# A nanobody against a Tim44-like domain

The site on this Tim44-like domain-containing protein from Burkholderiaceae posed a mixed chemical problem. Aromatic and aliphatic side chains lay beside carboxylates and arginines, so a binder had to cover nonpolar surface without stranding charges away from water. All structures and binding outcomes here were computed predictions, with no measurements behind them.

Target sequence: MKNDKRTDSFLTFARTSFLLMQRLWDAGDMEQIRKLVSARLQSRLERDLAARGDRINHTEVKRLDLELIPNSADEIGATVSVRFRGEMREDTDAAIERFEDIWHFLRIDNNEDGWQIDDIEIVI

Starting nanobody: EVQLQESGGGLVQAGGSLRLSCAASGRTDSIKFDGWFRQAPGKEREFVAEIIFSTGRTYYADSVKGRFTISRDNAKNTVYLQMNSLKPEDTAVYYCAAGNRHFPNSAYWGQGTQVTVSS

Here is the predicted structure of the unmutated complex.
């Protein structure tokens, strides 16, 4: 069993990070996004935001379930992966759709409690 | 597998019109929006227009509002971009896209069609 207090604490942080990223993306706030993500994810998101242009994005998360990916932590604890599942809409007029992502978190060097989002995989 | 094929590009004088088409094959229920993007030489690909499949709502870049219209024919599984009052600065390769989500962006892309607007 790998379901301990550290796991629960990390999943709470991951949930907060997920919801914050949606809000920042909706606002187009790359300055704040840059503080949360690795350089490689930042580069990808900068391109995506530029391609968005003036499109208004309004994300509403209706259900959000998290699951730590088993054996995702390496032996030195530098990376952790979390599966996010749920329902959301990206526009006030859009249908609520199911989604599934895997987010990869990377520990900031010499900071046991500091993490950055390194990659986001869309499963569905 | 989703495949997109653009057509309708070409050479046109300023003030003229073109209609681009994007025929899709292999479309799945996961595709929620269709759009057009363009890339001029030496520039990043930029957003032009989008249509949301479920609602029909449309979005446009400020530089094309009032001149370009995106539409969709569900029976033909084809998305159109009507481009009127064309300007030399509209010269670019135009790409159609179809996707599931905007964040993170997940989209399939066509090969592109050249539009050249001469003065």
């Amino acid at each position: 069993m790998k379901n301990d207090k550290r796991t629960d604490s990390f999943l709470t942080f991951a949930r907060t990070s997920f919801l914050l990223m949606q809000r920042l993306w909706d606002a187009g706030d790359m300055e704040q996004i840059r503080k949360l993500v690795s350089a490689r994810l930042q580069s990808r998101l900068e391109r995506d935001l530029a391609a968005r242009g003036d499109r208004i994005n309004h994300t509403e998360v209706k259900r959000l379930d998290l699951e730590l990916i088993p054996n995702s932590a390496d032996e030195i604890g530098a990376t952790v992966s979390v599966r996010f599942r749920g329902e959301m809409r990206e526009d006030t007029d859009a249908a609520i759709e199911r989604f599934e992502d895997i987010w990869h978190f990377l520990r900031i060097d010499n900071n046991e409690d500091g993490w950055q989002i390194d990659d986001i995989e869309i499963v569905i | 597998e989703v495949q997109l094929q653009e057509s309708g590009g070409g050479l046109v004088q300023a003030g003229g019109s073109l209609r681009l088409s994007c025929a899709a094959s292999g479309r799945t229920d996961s595709i929620k929006f269709d759009g057009w993007f363009r890339q001029a030489p030496g520039k990043e690909r930029e957003f032009v227009a989008e249509i949301i499949f479920s609602t029909g709502r449309t979005y446009y870049a400020d530089s094309v509002k009032g001149r370009f219209t995106i539409s969709r024919d569900n029976a033909k599984n084809t998305v159109y971009l009507q481009m009127n009052s064309l300007k030399p600065e509209d010269t670019a390769v135009y790409y159609c896209a179809a996707g599931n989500r905007h964040f993170p962006n997940s989209a399939y892309w066509g090969q592109g069609t050249q539009v050249t607007v001469s003065s």

Numbering ran sequentially along each chain, not by an antibody scheme. Each variant was compared with its parent sequence, the best design up to that point.

## The CDR3 tip and CDR2 contacts

With serine in place of Tyr59 and glutamine in place of Phe103, computed binding went down. In CDR3, Phe103 had nestled against target Met21, Gln22, Trp25, Leu45 and Trp103, while CDR2's Tyr59 had contacted target Arg55 and Asp91. No reliable pose emerged, and losing either ring could have been responsible.

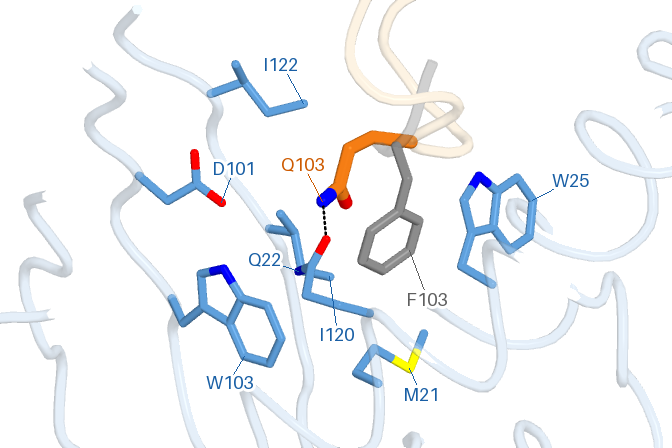
Glutamine (orange) in place of Phe103 (gray), near target Met21, Trp25 and Trp103 (blue). Here and below, any dashes link polar atoms that lie close in one sampled model; the text counts only contacts that most of the models share.

Tyrosine in place of His102, with isoleucine in place of Pro104, also lowered computed binding. His102 had hydrogen-bonded to target Arg55 and Glu90, and Pro104 had rested on target Ile120 and Ile122. The new contacts were uncertain, though added bulk may have disturbed the loop.

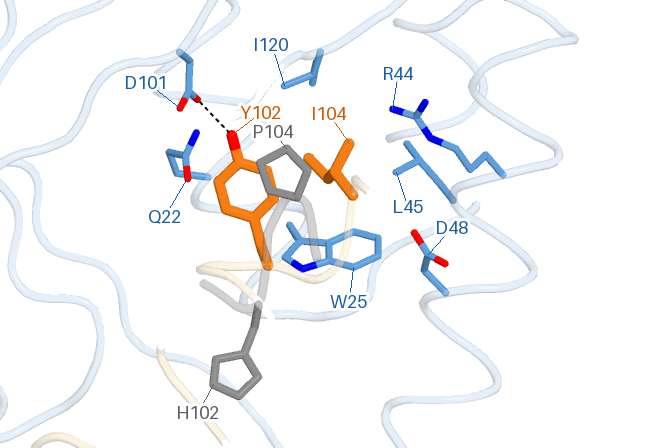
Tyrosine and isoleucine in place of His102 and Pro104, near target Trp25, Asp48 and Ile120.

For tyrosine in place of Arg57 and methionine in place of Pro104, computed binding fell. This variant, which could not be placed confidently, gave up both CDR2's salt bridges to target Asp91 and Asp93 and proline's backbone restraint.

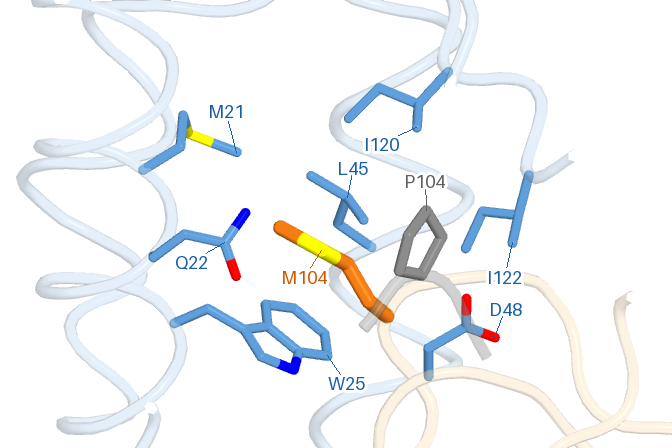
Methionine in place of Pro104, near target Leu45, Ile120 and Ile122.

Isoleucine in place of Arg57 and tyrosine in place of Phe103 sent computed binding down. The same salt bridges were forfeited, and a hydroxyl may have suited the ring's largely nonpolar surroundings poorly, but no dependable structure showed this.

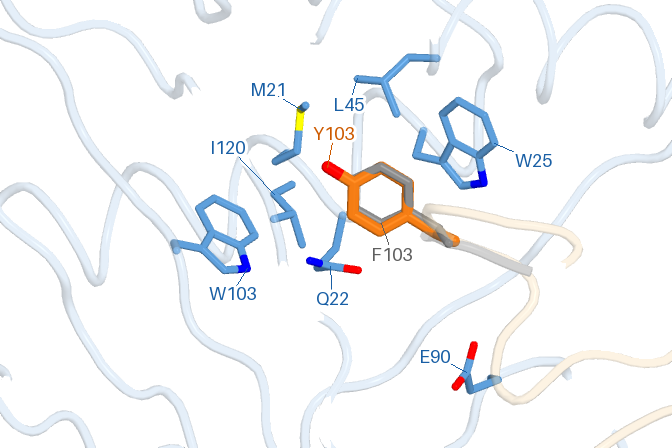
Tyrosine in place of Phe103, near target Met21, Trp25 and Leu45.

With threonine in place of Pro104 and asparagine in place of Ser106, computed binding dropped and the pose was unresolved. Ser106 had only grazed target Ile122, making proline's lost packing a plausible but unproven cause.

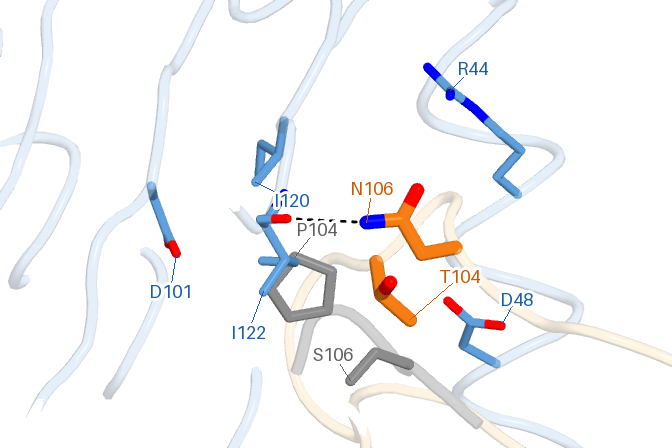
Threonine and asparagine in place of Pro104 and Ser106, near target Ile120 and Ile122.

Serine in place of His102 and proline in place of Phe103 reduced computed binding. Both original residues had made backbone hydrogen bonds to target Glu90. Proline lacks a backbone NH as well as an aromatic ring, which might explain why no clear pose formed.

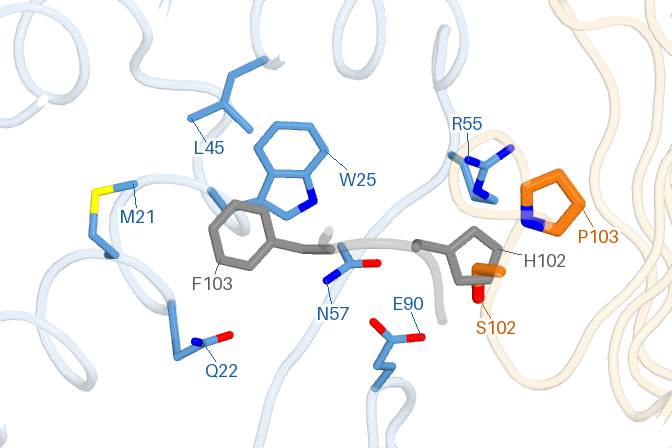
Serine and proline in place of His102 and Phe103, laid onto the parent's pose near target Trp25, Arg55 and Glu90.

## Around the target's acidic strand and loop

With serine in place of Asn100 and lysine in place of His102, computed binding went up. Ser100, like the asparagine, merely brushed target Glu90. Lys102 lost histidine's side-chain hydrogen bonds but kept the backbone bond to Glu90 and added a salt bridge to target Asp91, suggesting that a cation suited this acidic patch. Binder Arg101 also gained a salt bridge to Glu90. This variant became the parent sequence.

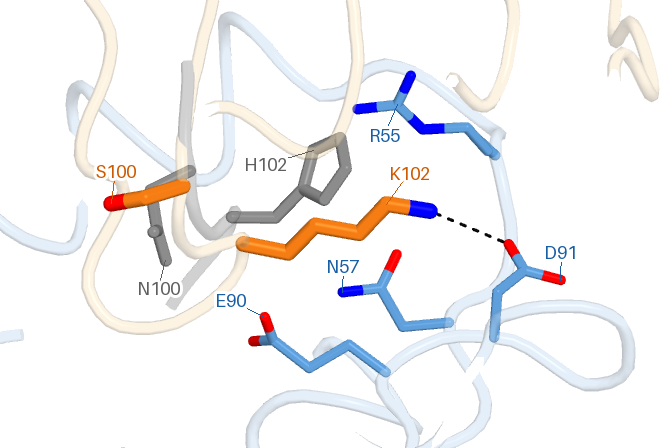
Serine and lysine in place of Asn100 and His102, near target Glu90 and Asp91.

Methionine in place of both Ser54 and Lys102 drove computed binding sharply down, leaving no trustworthy pose. Ser54 in CDR2 had scarcely reached target Ala95. Methionine resembles lysine in length but is uncharged, so the lost salt bridge seemed the likelier cause.

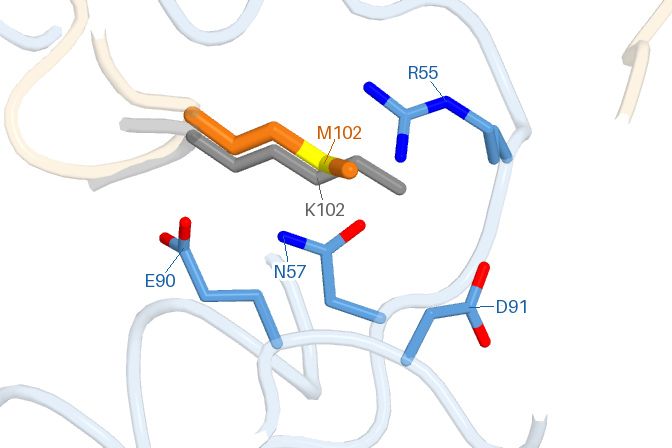
Methionine in place of Lys102, near target Glu90 and Asp91.

Glycine in place of Thr55 and arginine in place of Gly99 raised computed binding, and both were carried forward. Thr55 had skimmed target Asp93, and neither new residue made lasting contact. The benefit may have been indirect: binder Phe33 now lay against target Glu90 and Ala94, and binder Ile52 against target Asp91.

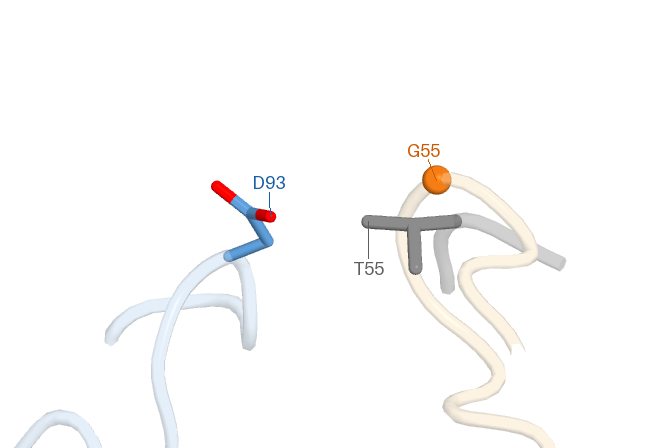
Glycine in place of Thr55, near target Asp93.

## The helical face and the CDR3 flanks

With lysine in place of Ser54 and leucine in place of Pro104, computed binding declined. Lys54 traded a hydrogen bond to the target's Ala95 backbone for a salt bridge to its Glu97, and Leu104 reached target Leu41, Arg44 and Leu45. However, binder Phe103 lost its backbone bond to target Glu90 and its contact with Gln22, so the additions may have compromised the loop's seating.

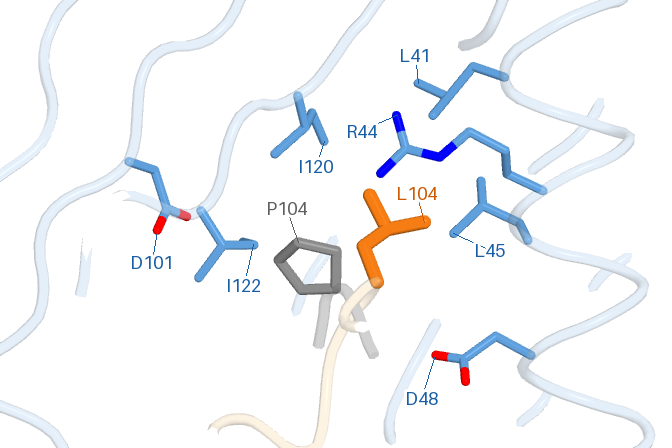
Leucine in place of Pro104, near target Leu41, Arg44 and Leu45.

Glutamine in place of Asp34 and tyrosine in place of Ala107 moved computed binding up, giving a new parent sequence. Position 34 in CDR1 had no steady contact before or after, and Tyr107 only just reached target Arg55. Binder Arg57 gained a salt bridge to target Asp91, and binder Glu50 no longer crowded that carboxylate, perhaps improving the electrostatic match.

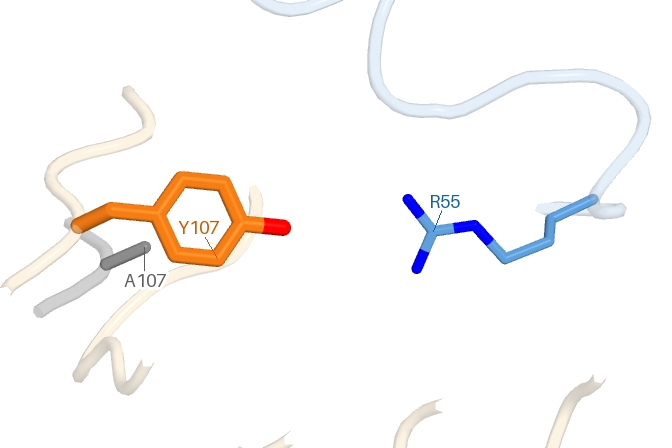
Tyrosine in place of Ala107, near target Arg55.

With lysine in place of Arg101 and histidine in place of Phe103, computed binding fell steeply. Arg101 had paired with target Glu90 and Asp101, while Phe103 had occupied the hydrophobic patch. A smaller, more polar ring plausibly fitted worse, although the pose was too uncertain to tell.

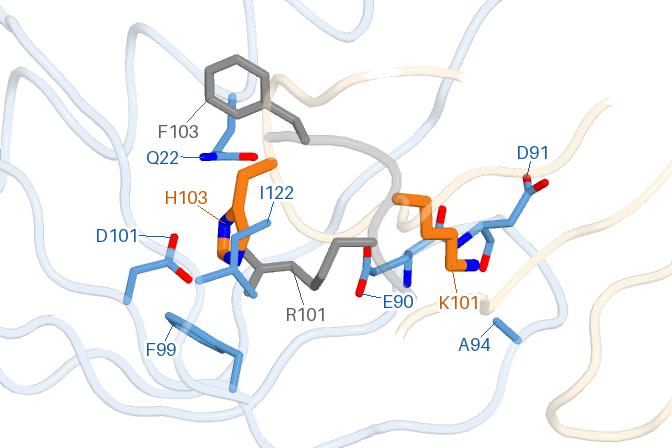
Lysine and histidine in place of Arg101 and Phe103, near target Gln22, Glu90 and Asp101.

## Charge pairs and the adjoining hydrophobic patch

Serine in place of Phe33, together with lysine in place of Arg101, took computed binding up. The pose shifted: Ser33 gave up the ring's contact with target Glu90, binder Lys32 formed a salt bridge there, and Lys101 paired with target Glu97. Both replacements were kept. Lysine's acceptance here pointed toward histidine as the previous variant's problem, without proving it.

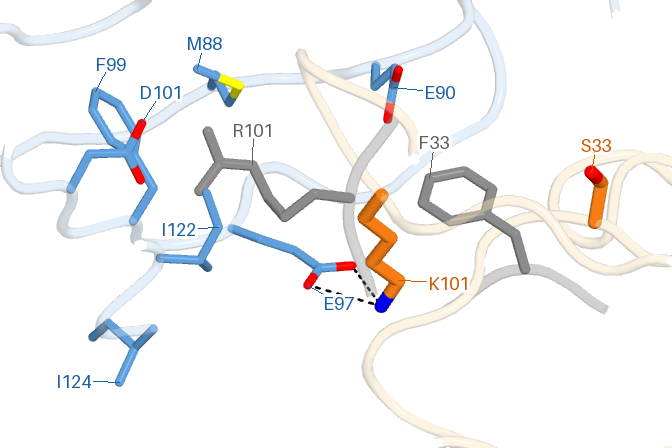
Serine and lysine in place of Phe33 and Arg101, near target Glu90, Glu97 and Asp101.

Arginine in place of Glu50 and leucine in place of Lys102 brought a large drop in computed binding, with no credible pose. Glu50 had paired with target Arg55, and Lys102, since the shift, with target Asp101. Reversing one charge and removing the other presumably broke both pairings.

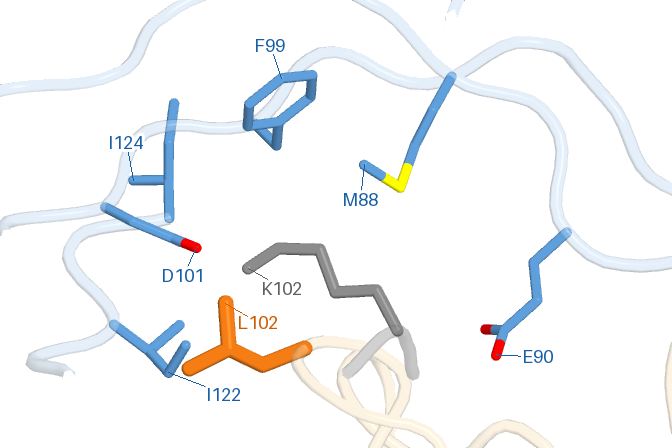
Leucine in place of Lys102, laid onto the parent's pose near target Met88, Phe99 and Asp101.

For leucine in place of Pro104 and serine in place of Asn105, computed binding went far down. Pro104 had by then made only light contacts, whereas Asn105 had hydrogen-bonded to target Trp25 and Glu90. The new geometry was unclear; serine may have been too short, or proline needed for loop shape.

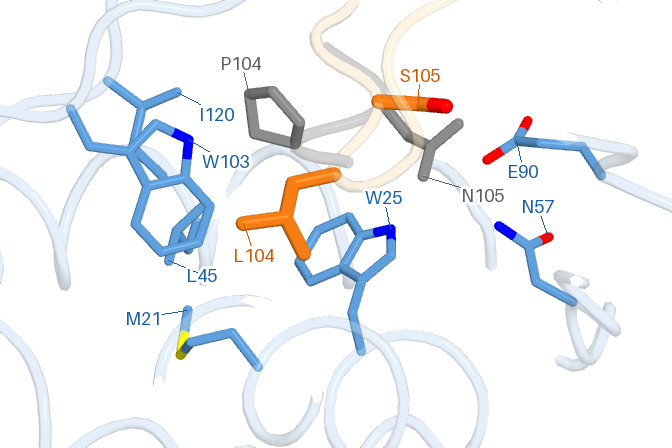
Leucine and serine in place of Pro104 and Asn105, near target Trp25, Leu45 and Glu90.

With arginine in place of Lys32 and proline in place of Phe103, computed binding went down. In a shifted pose, Arg32 preserved the salt bridges to target Glu90 and Asp91. Pro103 still touched target Trp25 but no longer Met21, Leu45, Trp103 or Ile120, and binder Lys102 lost its backbone bond to Glu90. These losses probably outweighed new contacts elsewhere.

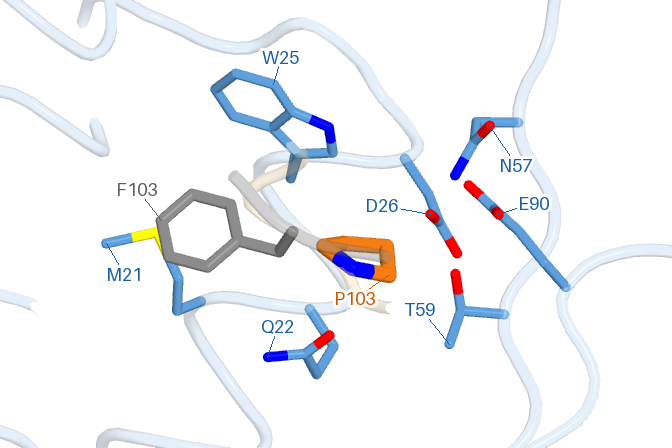
Proline in place of Phe103, near target Gln22, Trp25 and Glu90.

## The whole interface

The best design carried Ser33, Gln34, Gly55, Arg99, Ser100, Lys101, Lys102 and Tyr107, and its computed binding stood far above that of the start.

Final sequence: EVQLQESGGGLVQAGGSLRLSCAASGRTDSIKSQGWFRQAPGKEREFVAEIIFSGGRTYYADSVKGRFTISRDNAKNTVYLQMNSLKPEDTAVYYCAARSKKFPNSYYWGQGTQVTVSS

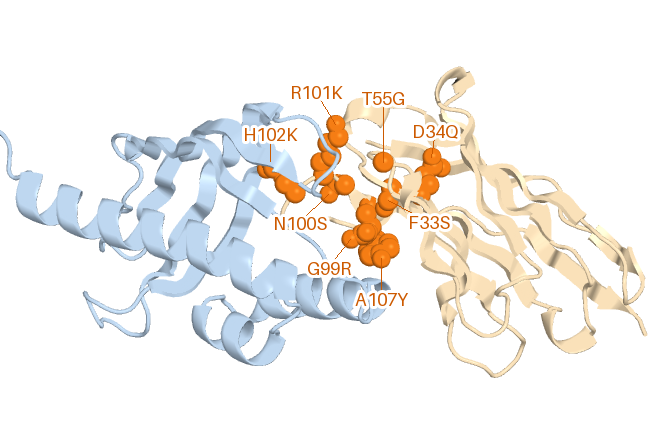
The final complex, with the target pale blue, the binder pale orange and side chains that differ from the start as orange spheres.

The predictions favored phenylalanine at binder position 103, set against target Met21, Trp25, Leu45, Trp103 and Ile120, and followed by Pro104 and a hydrogen-bonding Asn105. Around that core they favored complementary charges: binder Lys32 toward target Glu90 and Asp91, Lys101 toward target Glu97, Lys102 toward target Asp101, and Glu50 toward target Arg55. The binder's aromatic Phe37, Phe47, Tyr59 and Tyr107 covered the target around Ala51 and Arg55.

Positive charge did not suit every location, since binder Arg99 ended up near target Arg52 and Arg55, a possible repulsion. Replacements also came in pairs, so individual roles remained inferences. Within that limit, the predictions argued against replacing Phe103 or Pro104, shortening Asn105, making Lys102 nonpolar, or reversing the charge of Glu50.